# A minibinder against a Roadblock/LAMTOR2 domain-containing protein

A phenylalanine on a helix, next to a strand available for backbone pairing, was the most distinctive feature of this site. The target was a Roadblock/LAMTOR2 domain-containing protein from Panagrolaimidae, possibly a single domain of it.

Target sequence: MLKTRAVEQYLEQAITSGILGVFLFNNDGLPVARTGQMASSATVYGALMTNIWESFEQQGIREDLQSVVLQNTEGTVMVIKIHQMLLAVVADNSVTQGVLRAKVMALANHLMEPLGML

Starting minibinder, 68 residues: NLKGYKIKIEIEDDDDDDDDTVITFTVQKKGTSSSVRLRVVSKRPLSPKKILKAALPVILYLLVVLNQ

Backbone model:
């Protein structure tokens, strides 16, 4: 069984300047790992991003959806799917979308094998 | 009727990848700088019908985010 604490310690290493939170959500949209100063908001992000993701998957495009990026005046969250989970990274406006995408992809590359063993 | 909001849906090919489709939803309160933008990247083209079916619930979620 994958230990939540070990995953969260790894995700914490991604907390650099401007990165406000890093979350991993299960298939039901519930946080299985959360870190960063926005960690207390993980459940709200999980509900929101899972609902948005599912709105597109319900149209029969399950394997085609690659990423979702939500941006407002306060910041940006980028979400991708790893196996049956969603990885979300929340950043403030000091982080460009290119840097955010690179951070998300780097995390996903490292997590792909450990999360696939579940 | 969504009076008081500007809602835009843009569909384009992703210049950073071969055949990726990028769908951008923008919802803004008229007369303010308050806006939310959602960018969705798909590996394959989405039919306009599928986009429209997903759009309504997605726009509702974006309105919630905008009014928090």
């Amino acid at each position: 069984m994958l230990k939540t604490r070990a995953v969260e310690q790894y995700l914490e290493q991604a907390i650099t300047s401007g990165i406000l939170g890093v979350f991993l959500f299960n298939n039901d949209g519930l946080p299985v790992a959360r870190t960063g100063q926005m960690a207390s908001s993980a459940t709200v992000y999980g509900a929101l991003m899972t609902n948005i993701w599912e709105s597109f998957e319900q149209q029969g495009i399950r394997e085609d959806l690659q990423s979702v990026v939500l941006q407002n005046t306060e910041g940006t969250v980028m979400v991708i799917k790893i196996h049956q989970m969603l990885l979300a990274v929340v950043a403030d406006n000091s982080v460009t979308q290119g840097v955010l995408r690179a951070k998300v992809m780097a995390l996903a590359n490292h997590l792909m094998e450990p999360l696939g063993m579940l | 009727n969504l009076k008081g909001y500007k809602i835009k849906i843009e569909i384009e090919d992703d210049d950073d990848d071969d055949d990726d489709t990028v769908i951008t939803f923008t919802v803004q309160k008229k007369g303010t700088s308050s806006s939310v933008r959602l960018r969705v990247v798909s590996k394959r083209p989405l039919s306009p019908k599928k986009i429209l079916k997903a759009a309504l619930p997605v726009i509702l979620y974006l309105l919630v985010v905008l009014n928090q």

Every structure here, like every gain, loss or unchanged result, was computed rather than measured.

In the starting design, the first lead, the binder's third strand paired with target Gln66, Ser67, Val69 and Gln71. Binder Phe25, Val40, Ala54 and Val58 gathered around target Phe56, and the loop after the strand met target Asp64. All mutations below were in the binder.

## Asparagine in place of Ser35, glutamate in place of Arg44

Asparagine in place of Ser35, with glutamate in place of Arg44, left the design a far weaker predicted binder. Ser35, on the third strand, had only grazed the target, whereas loop residue Arg44 had formed a salt bridge with target Asp64. The mutant could not be placed reliably. Charge repulsion was a plausible cause, but neither mutation was tested alone.

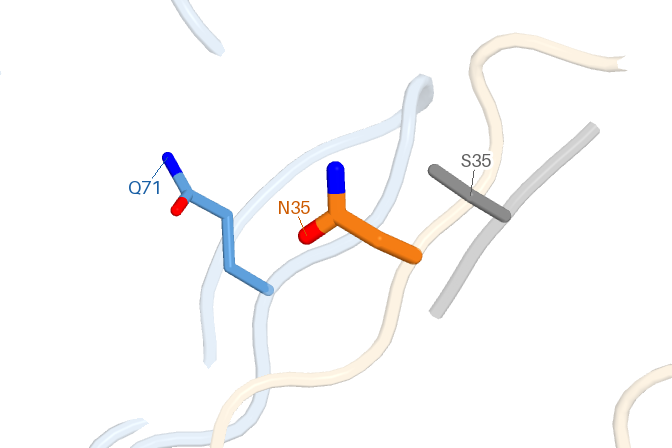
Asparagine in place of Ser35 near target Gln71, with the old side chain gray, the new one orange and the target's residues blue. These views use one predicted model apiece and draw its polar contacts as dashes; only those that persist from model to model count as bonds in the text.

## Methionine in place of Ser34

With methionine in place of Ser34, the target was predicted to find the binder a far looser partner. This loop position, previously without a lasting contact, now lay against target Leu70. The binder shifted, however, parting its Phe25 from target Phe56 and rearranging the strand pairing, which probably outweighed the new contact.

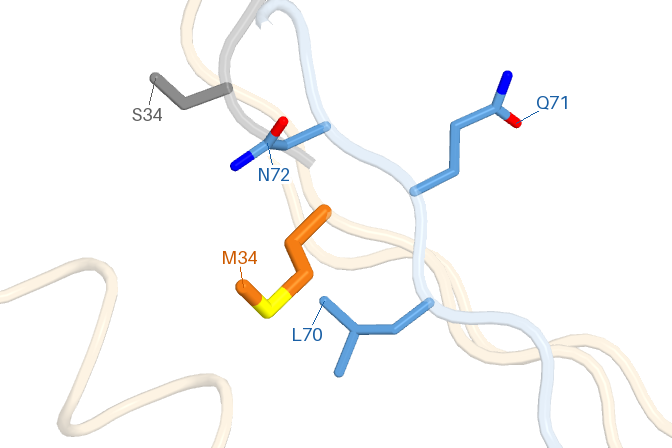
Methionine in place of Ser34 near target Leu70, Gln71 and Asn72, with the old binder laid onto the new pose.

## Arginine in place of Asp20, tyrosine in place of Val65

With arginine in place of Asp20 and tyrosine in place of Val65, the complex was expected to form more readily. On the binder's helix, tyrosine kept valine's contact with target Leu48, reached target Leu70 and hydrogen-bonded to target Asn72, as suits a long ring tipped with a hydroxyl. On the second strand, Arg20 hydrogen-bonded to target Gln66, where aspartate had made no lasting contact. Either could have helped, and both were carried forward in the current lead.

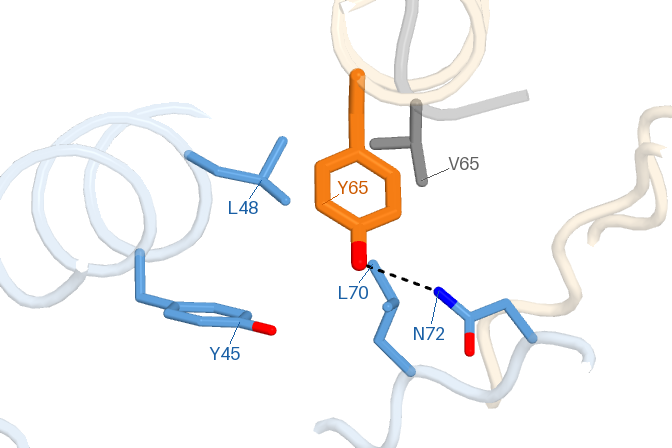
Tyrosine in place of Val65, with target Tyr45, Leu48, Leu70 and Asn72.

## Aspartate in place of Ile23, serine in place of Lys53

On this prediction, aspartate in place of Ile23 and serine in place of Lys53 made binding far weaker. Second-strand Ile23 had rested on target Phe56, and aspartate did not; helix position 53 only brushed target Gln59. The binder shifted, and its Phe25 also left the ring. A charge in this hydrophobic cluster was the likelier culprit, though it was not isolated.

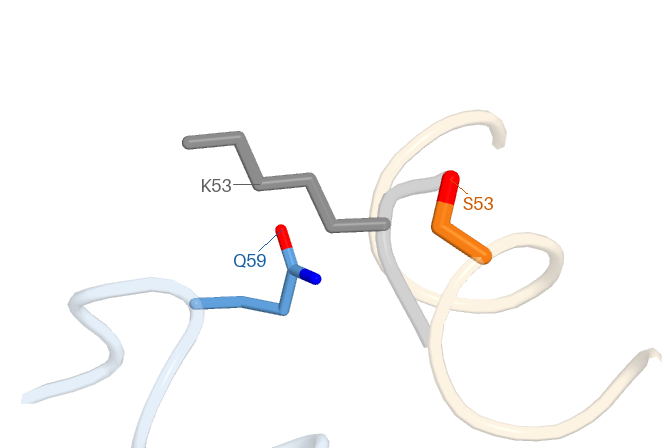
Serine in place of Lys53 near target Gln59, with the old binder laid onto the new pose.

## Leucine in place of Ile23, valine in place of Tyr65

Leucine in place of Ile23 and valine in place of Tyr65 left a weaker binder in the model. Leucine still met target Phe56, but valine reached only target Leu48, giving up target Leu70 and Asn72. This suggested that tyrosine's reach mattered, although leucine might have shared the cost.

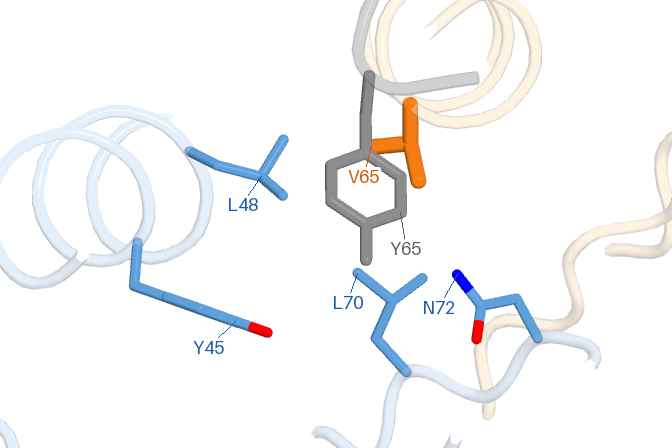
Valine in place of Tyr65, with target Tyr45, Leu48, Leu70 and Asn72.

## Isoleucine in place of Arg20, proline in place of Arg37

Given isoleucine in place of Arg20 and proline in place of Arg37, the binder was predicted to be a much looser partner. Arg20 had hydrogen-bonded to target Gln66, and the backbone of Arg37 to target Gln71. No dependable arrangement emerged for the mutant. Proline lacks an amide hydrogen and probably disrupted strand pairing, though isoleucine may also have contributed.

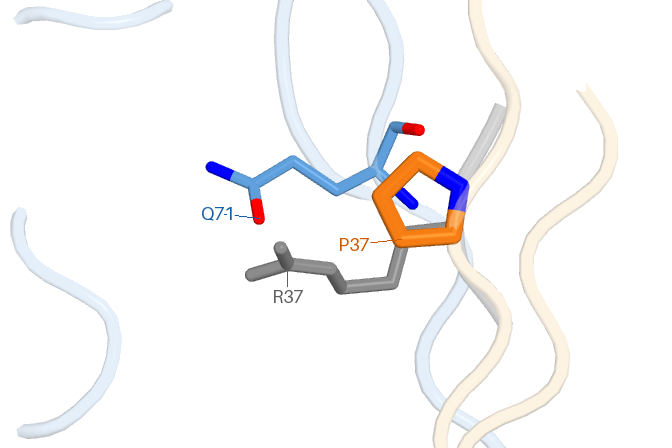
Proline in place of Arg37, with target Gln71.

## Glutamate in place of Leu46

With glutamate in place of Leu46, the complex was expected to form far less readily. This loop residue still touched target Ile61, but now brought a negative charge close to target Asp64. Repulsion, where a nonpolar side chain had been, was the natural inference.

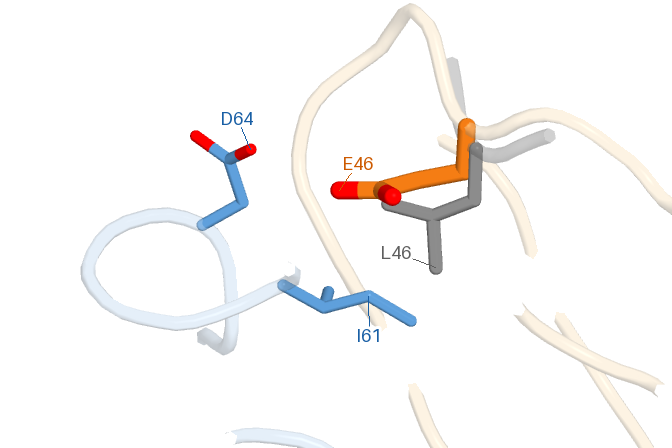
Glutamate in place of Leu46, with target Ile61 and Asp64.

## Valine in place of Leu38

Valine in place of Leu38 made computed binding about the same. The shorter third-strand side chain kept target Leu70 but lost target Ile52 and Val68. Binder Val58 picked up target Ile52, perhaps compensating. The current lead kept leucine.

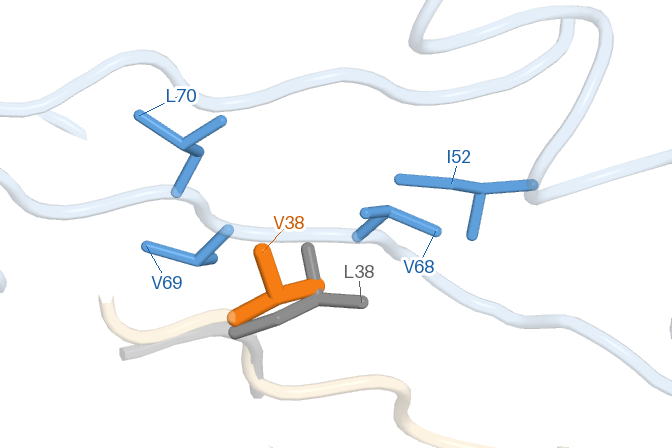
Valine in place of Leu38, with target Ile52, Val68, Val69 and Leu70.

## Asparagine in place of Arg39, aspartate in place of Tyr61

Asparagine in place of Arg39 and aspartate in place of Tyr61 left a roughly equal predicted binder. Strand position 39 kept its backbone hydrogen bond to target Val69, which needs no particular side chain, and helix position 61 still met target Asn51. Binder Arg20 lost its hydrogen bond without evident cost. Neither mutation was kept.

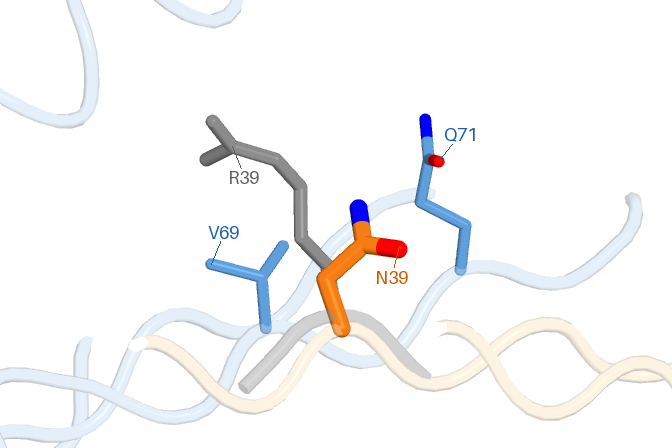
Asparagine in place of Arg39, with target Val69 and Gln71.

## Threonine in place of Val41

With threonine in place of Val41, the target was predicted to find the binder a tighter partner. Both residues paired through the backbone with target Gln66 and Ser67 and leaned on that glutamine. Nearby, binder Leu46 moved from target Ile61 to target Phe56 and Asp64, and binder Lys50 gained a salt bridge to that aspartate. Threonine retains valine's strand-favoring branch and may suit these polar neighbors better, but its own contacts did not explain the gain. This mutant became the current lead.

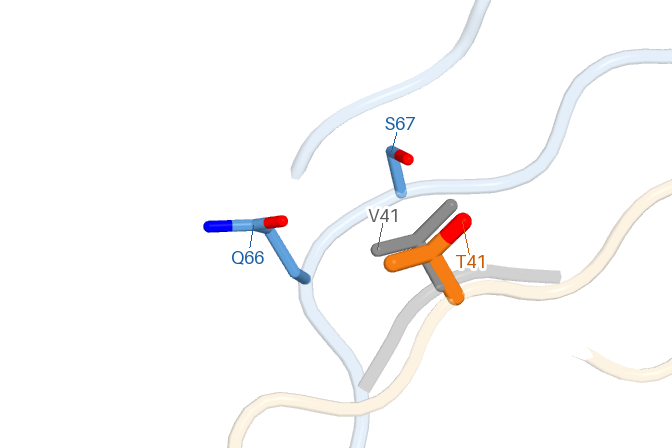
Threonine in place of Val41, with target Gln66 and Ser67.

## Serine in place of Tyr61, alanine in place of Leu63

With serine in place of Tyr61 and alanine in place of Leu63, the complex was expected to form about as readily. Tyrosine had rested on target Asn51, which serine only skimmed, and helix position 63 had no lasting contact either way. The ring at 61 again seemed dispensable, and the current lead stood.

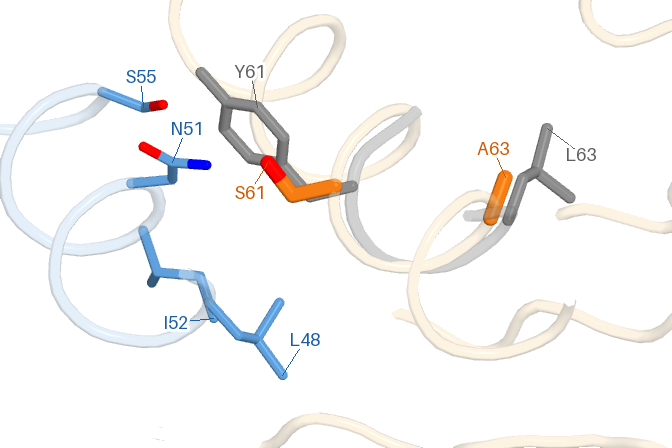
Serine in place of Tyr61 and alanine in place of Leu63, with target Leu48, Asn51, Ile52 and Ser55.

## Threonine in place of Ser42

On this prediction, threonine in place of Ser42 made binding essentially no different. Both residues, at the end of the third strand, only grazed target Asp64, Leu65 and Gln66. Binder Lys50 lost its salt bridge, suggesting that the bridge was not essential. Serine stayed.

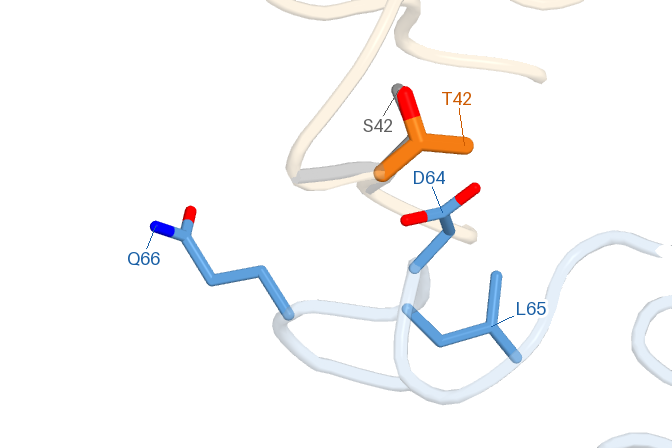
Threonine in place of Ser42, with target Asp64, Leu65 and Gln66.

## Threonine in place of Ser42 and of Val58

Threonine in place of both Ser42 and Val58 left about as good a binder in the model. Position 42 remained peripheral, while helix position 58 went from light contact to packing against target Ile52 and Phe56. Binder Ile23 lost that ring, possibly canceling any benefit. The pair was not adopted.

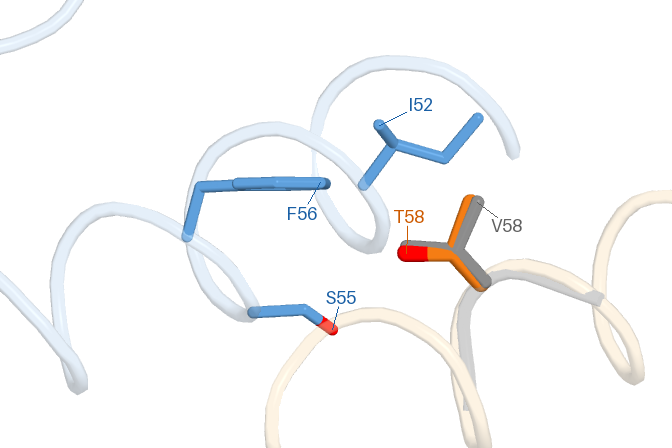
Threonine in place of Val58, with target Ile52, Ser55 and Phe56.

## Threonine in place of Lys43, methionine in place of Leu62

Threonine in place of Lys43 and methionine in place of Leu62 gave the target a far looser predicted partner. In the loop, threonine kept the backbone bond to target Asp64 but lost lysine's salt bridge to target Glu63 and its packing against target Asp64 and Leu65. Helix position 62 lost only a faint contact with target Leu70. Removing the long, positive side chain probably mattered more, though this was not tested alone.

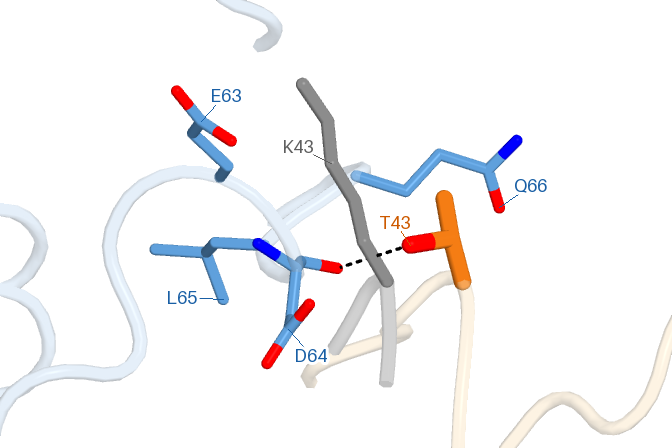
Threonine in place of Lys43, with target Glu63, Asp64, Leu65 and Gln66.

## Leucine in place of Ile51

With leucine in place of Ile51, the complex was expected to form less readily. Isoleucine, on the helix, had made no lasting target contact. Leucine brushed target Phe56, while binder Ile23 lost that ring and binder Val40 and Lys43 lost target Leu65. The altered branching may have disturbed the packing behind the interface.

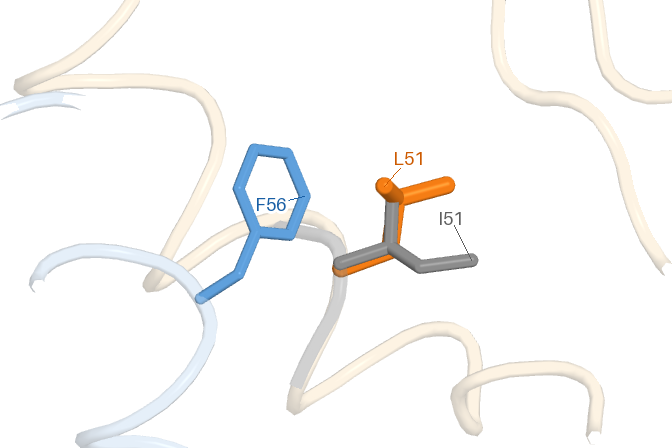
Leucine in place of Ile51, with target Phe56.

## Leucine in place of Arg20

Leucine in place of Arg20 made computed binding weaker. Leucine scarcely reached target Gln66 and could not replace arginine's hydrogen bond. Since an earlier mutant had lost that bond harmlessly, the lost charge, or binder Ile23 slipping off target Phe56, may also have counted.

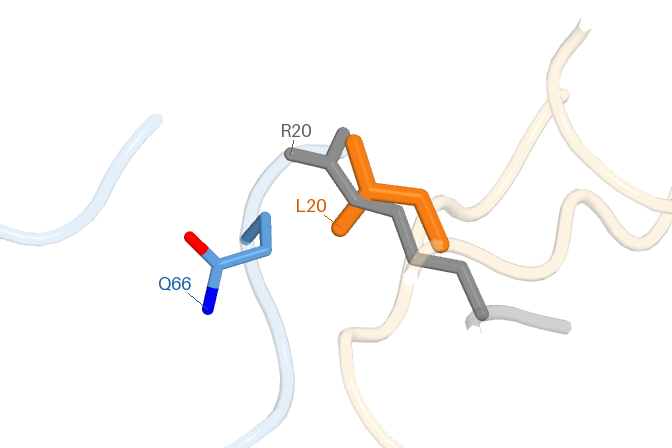
Leucine in place of Arg20, with target Gln66.

## Tyrosine in place of Pro57

Tyrosine in place of Pro57 left a binder of similar predicted strength. Both residues at this helix position only skimmed target Ser55, so the larger ring apparently found little to grip. The current lead was unchanged.

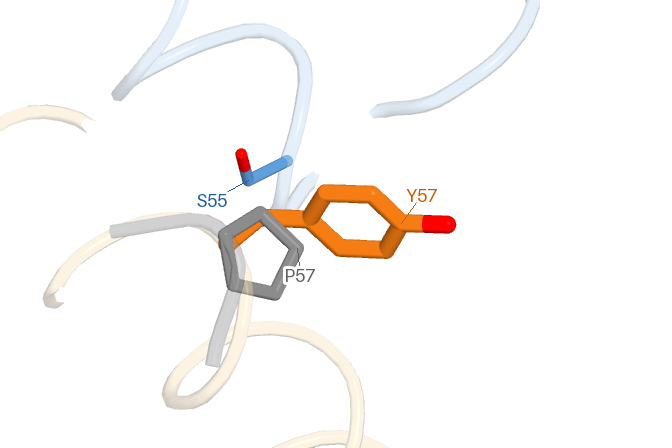
Tyrosine in place of Pro57, with target Ser55.

## Threonine in place of Ser42, glycine in place of Lys53

With threonine in place of Ser42 and glycine in place of Lys53, the target was predicted to find the binder a practically unchanged partner. Position 42 stayed marginal, and position 53 hardly met target Gln59 before or after. Tolerance of glycine here pointed to Asp23 as the earlier problem. Neither mutation was kept.

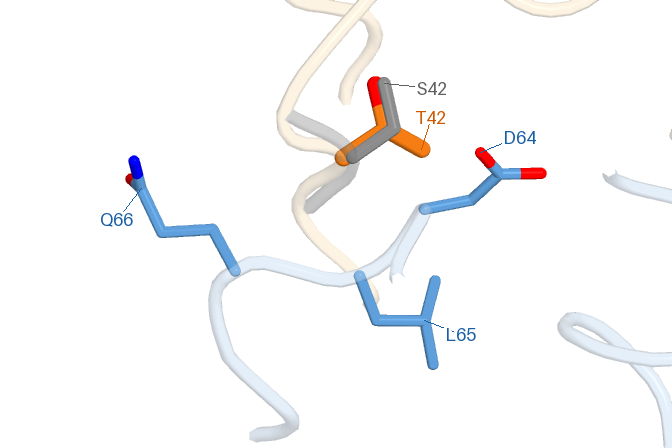
Threonine in place of Ser42, with target Asp64, Leu65 and Gln66.

## What this target wanted from a binder

The best design carried arginine in place of Asp20, threonine in place of Val41 and tyrosine in place of Val65. It was predicted to bind far better than the start, with a confidently modelled interface.

Final sequence: NLKGYKIKIEIEDDDDDDDRTVITFTVQKKGTSSSVRLRVTSKRPLSPKKILKAALPVILYLLVYLNQ

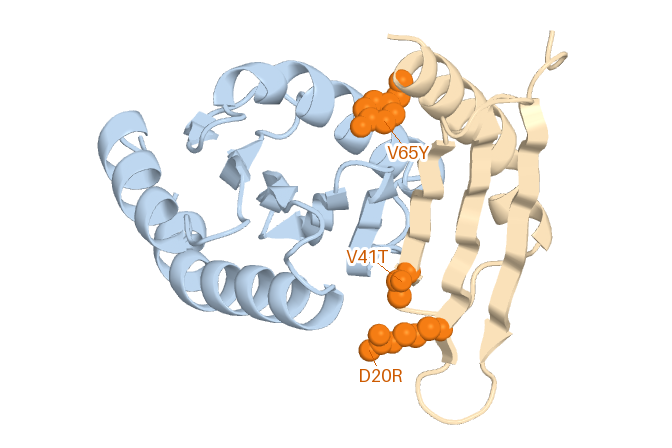
The whole final complex, with the target pale blue, the binder pale orange and side chains that differ from the start as orange spheres.

The predictions favored an intact strand, with binder positions 37, 39 and 41 pairing with the target's backbone and threonine preferred to valine at 41. Hydrophobic side chains at binder positions 23, 25, 40 and 46 surrounded target Phe56, with isoleucine preferred to leucine behind them at 51. Binder Val36 and Leu38 covered target Leu70, and valine served about as well at 38.

At one end of the site, the favored designs had tyrosine at 65, spanning target Leu48, Leu70 and Asn72. At the other, they had positive side chains: binder Lys43 and Arg44 facing target Glu63 and Asp64, and binder Arg20 reaching target Gln66. Binder positions 42, 53, 57, 58, 61 and 63 tolerated change.

The predictions argued against negative charge near target Asp64 and against methionine at 34. On the less certain evidence of paired mutations, they also disfavored a charge beside target Phe56, a short side chain at 43 and proline in the pairing strand.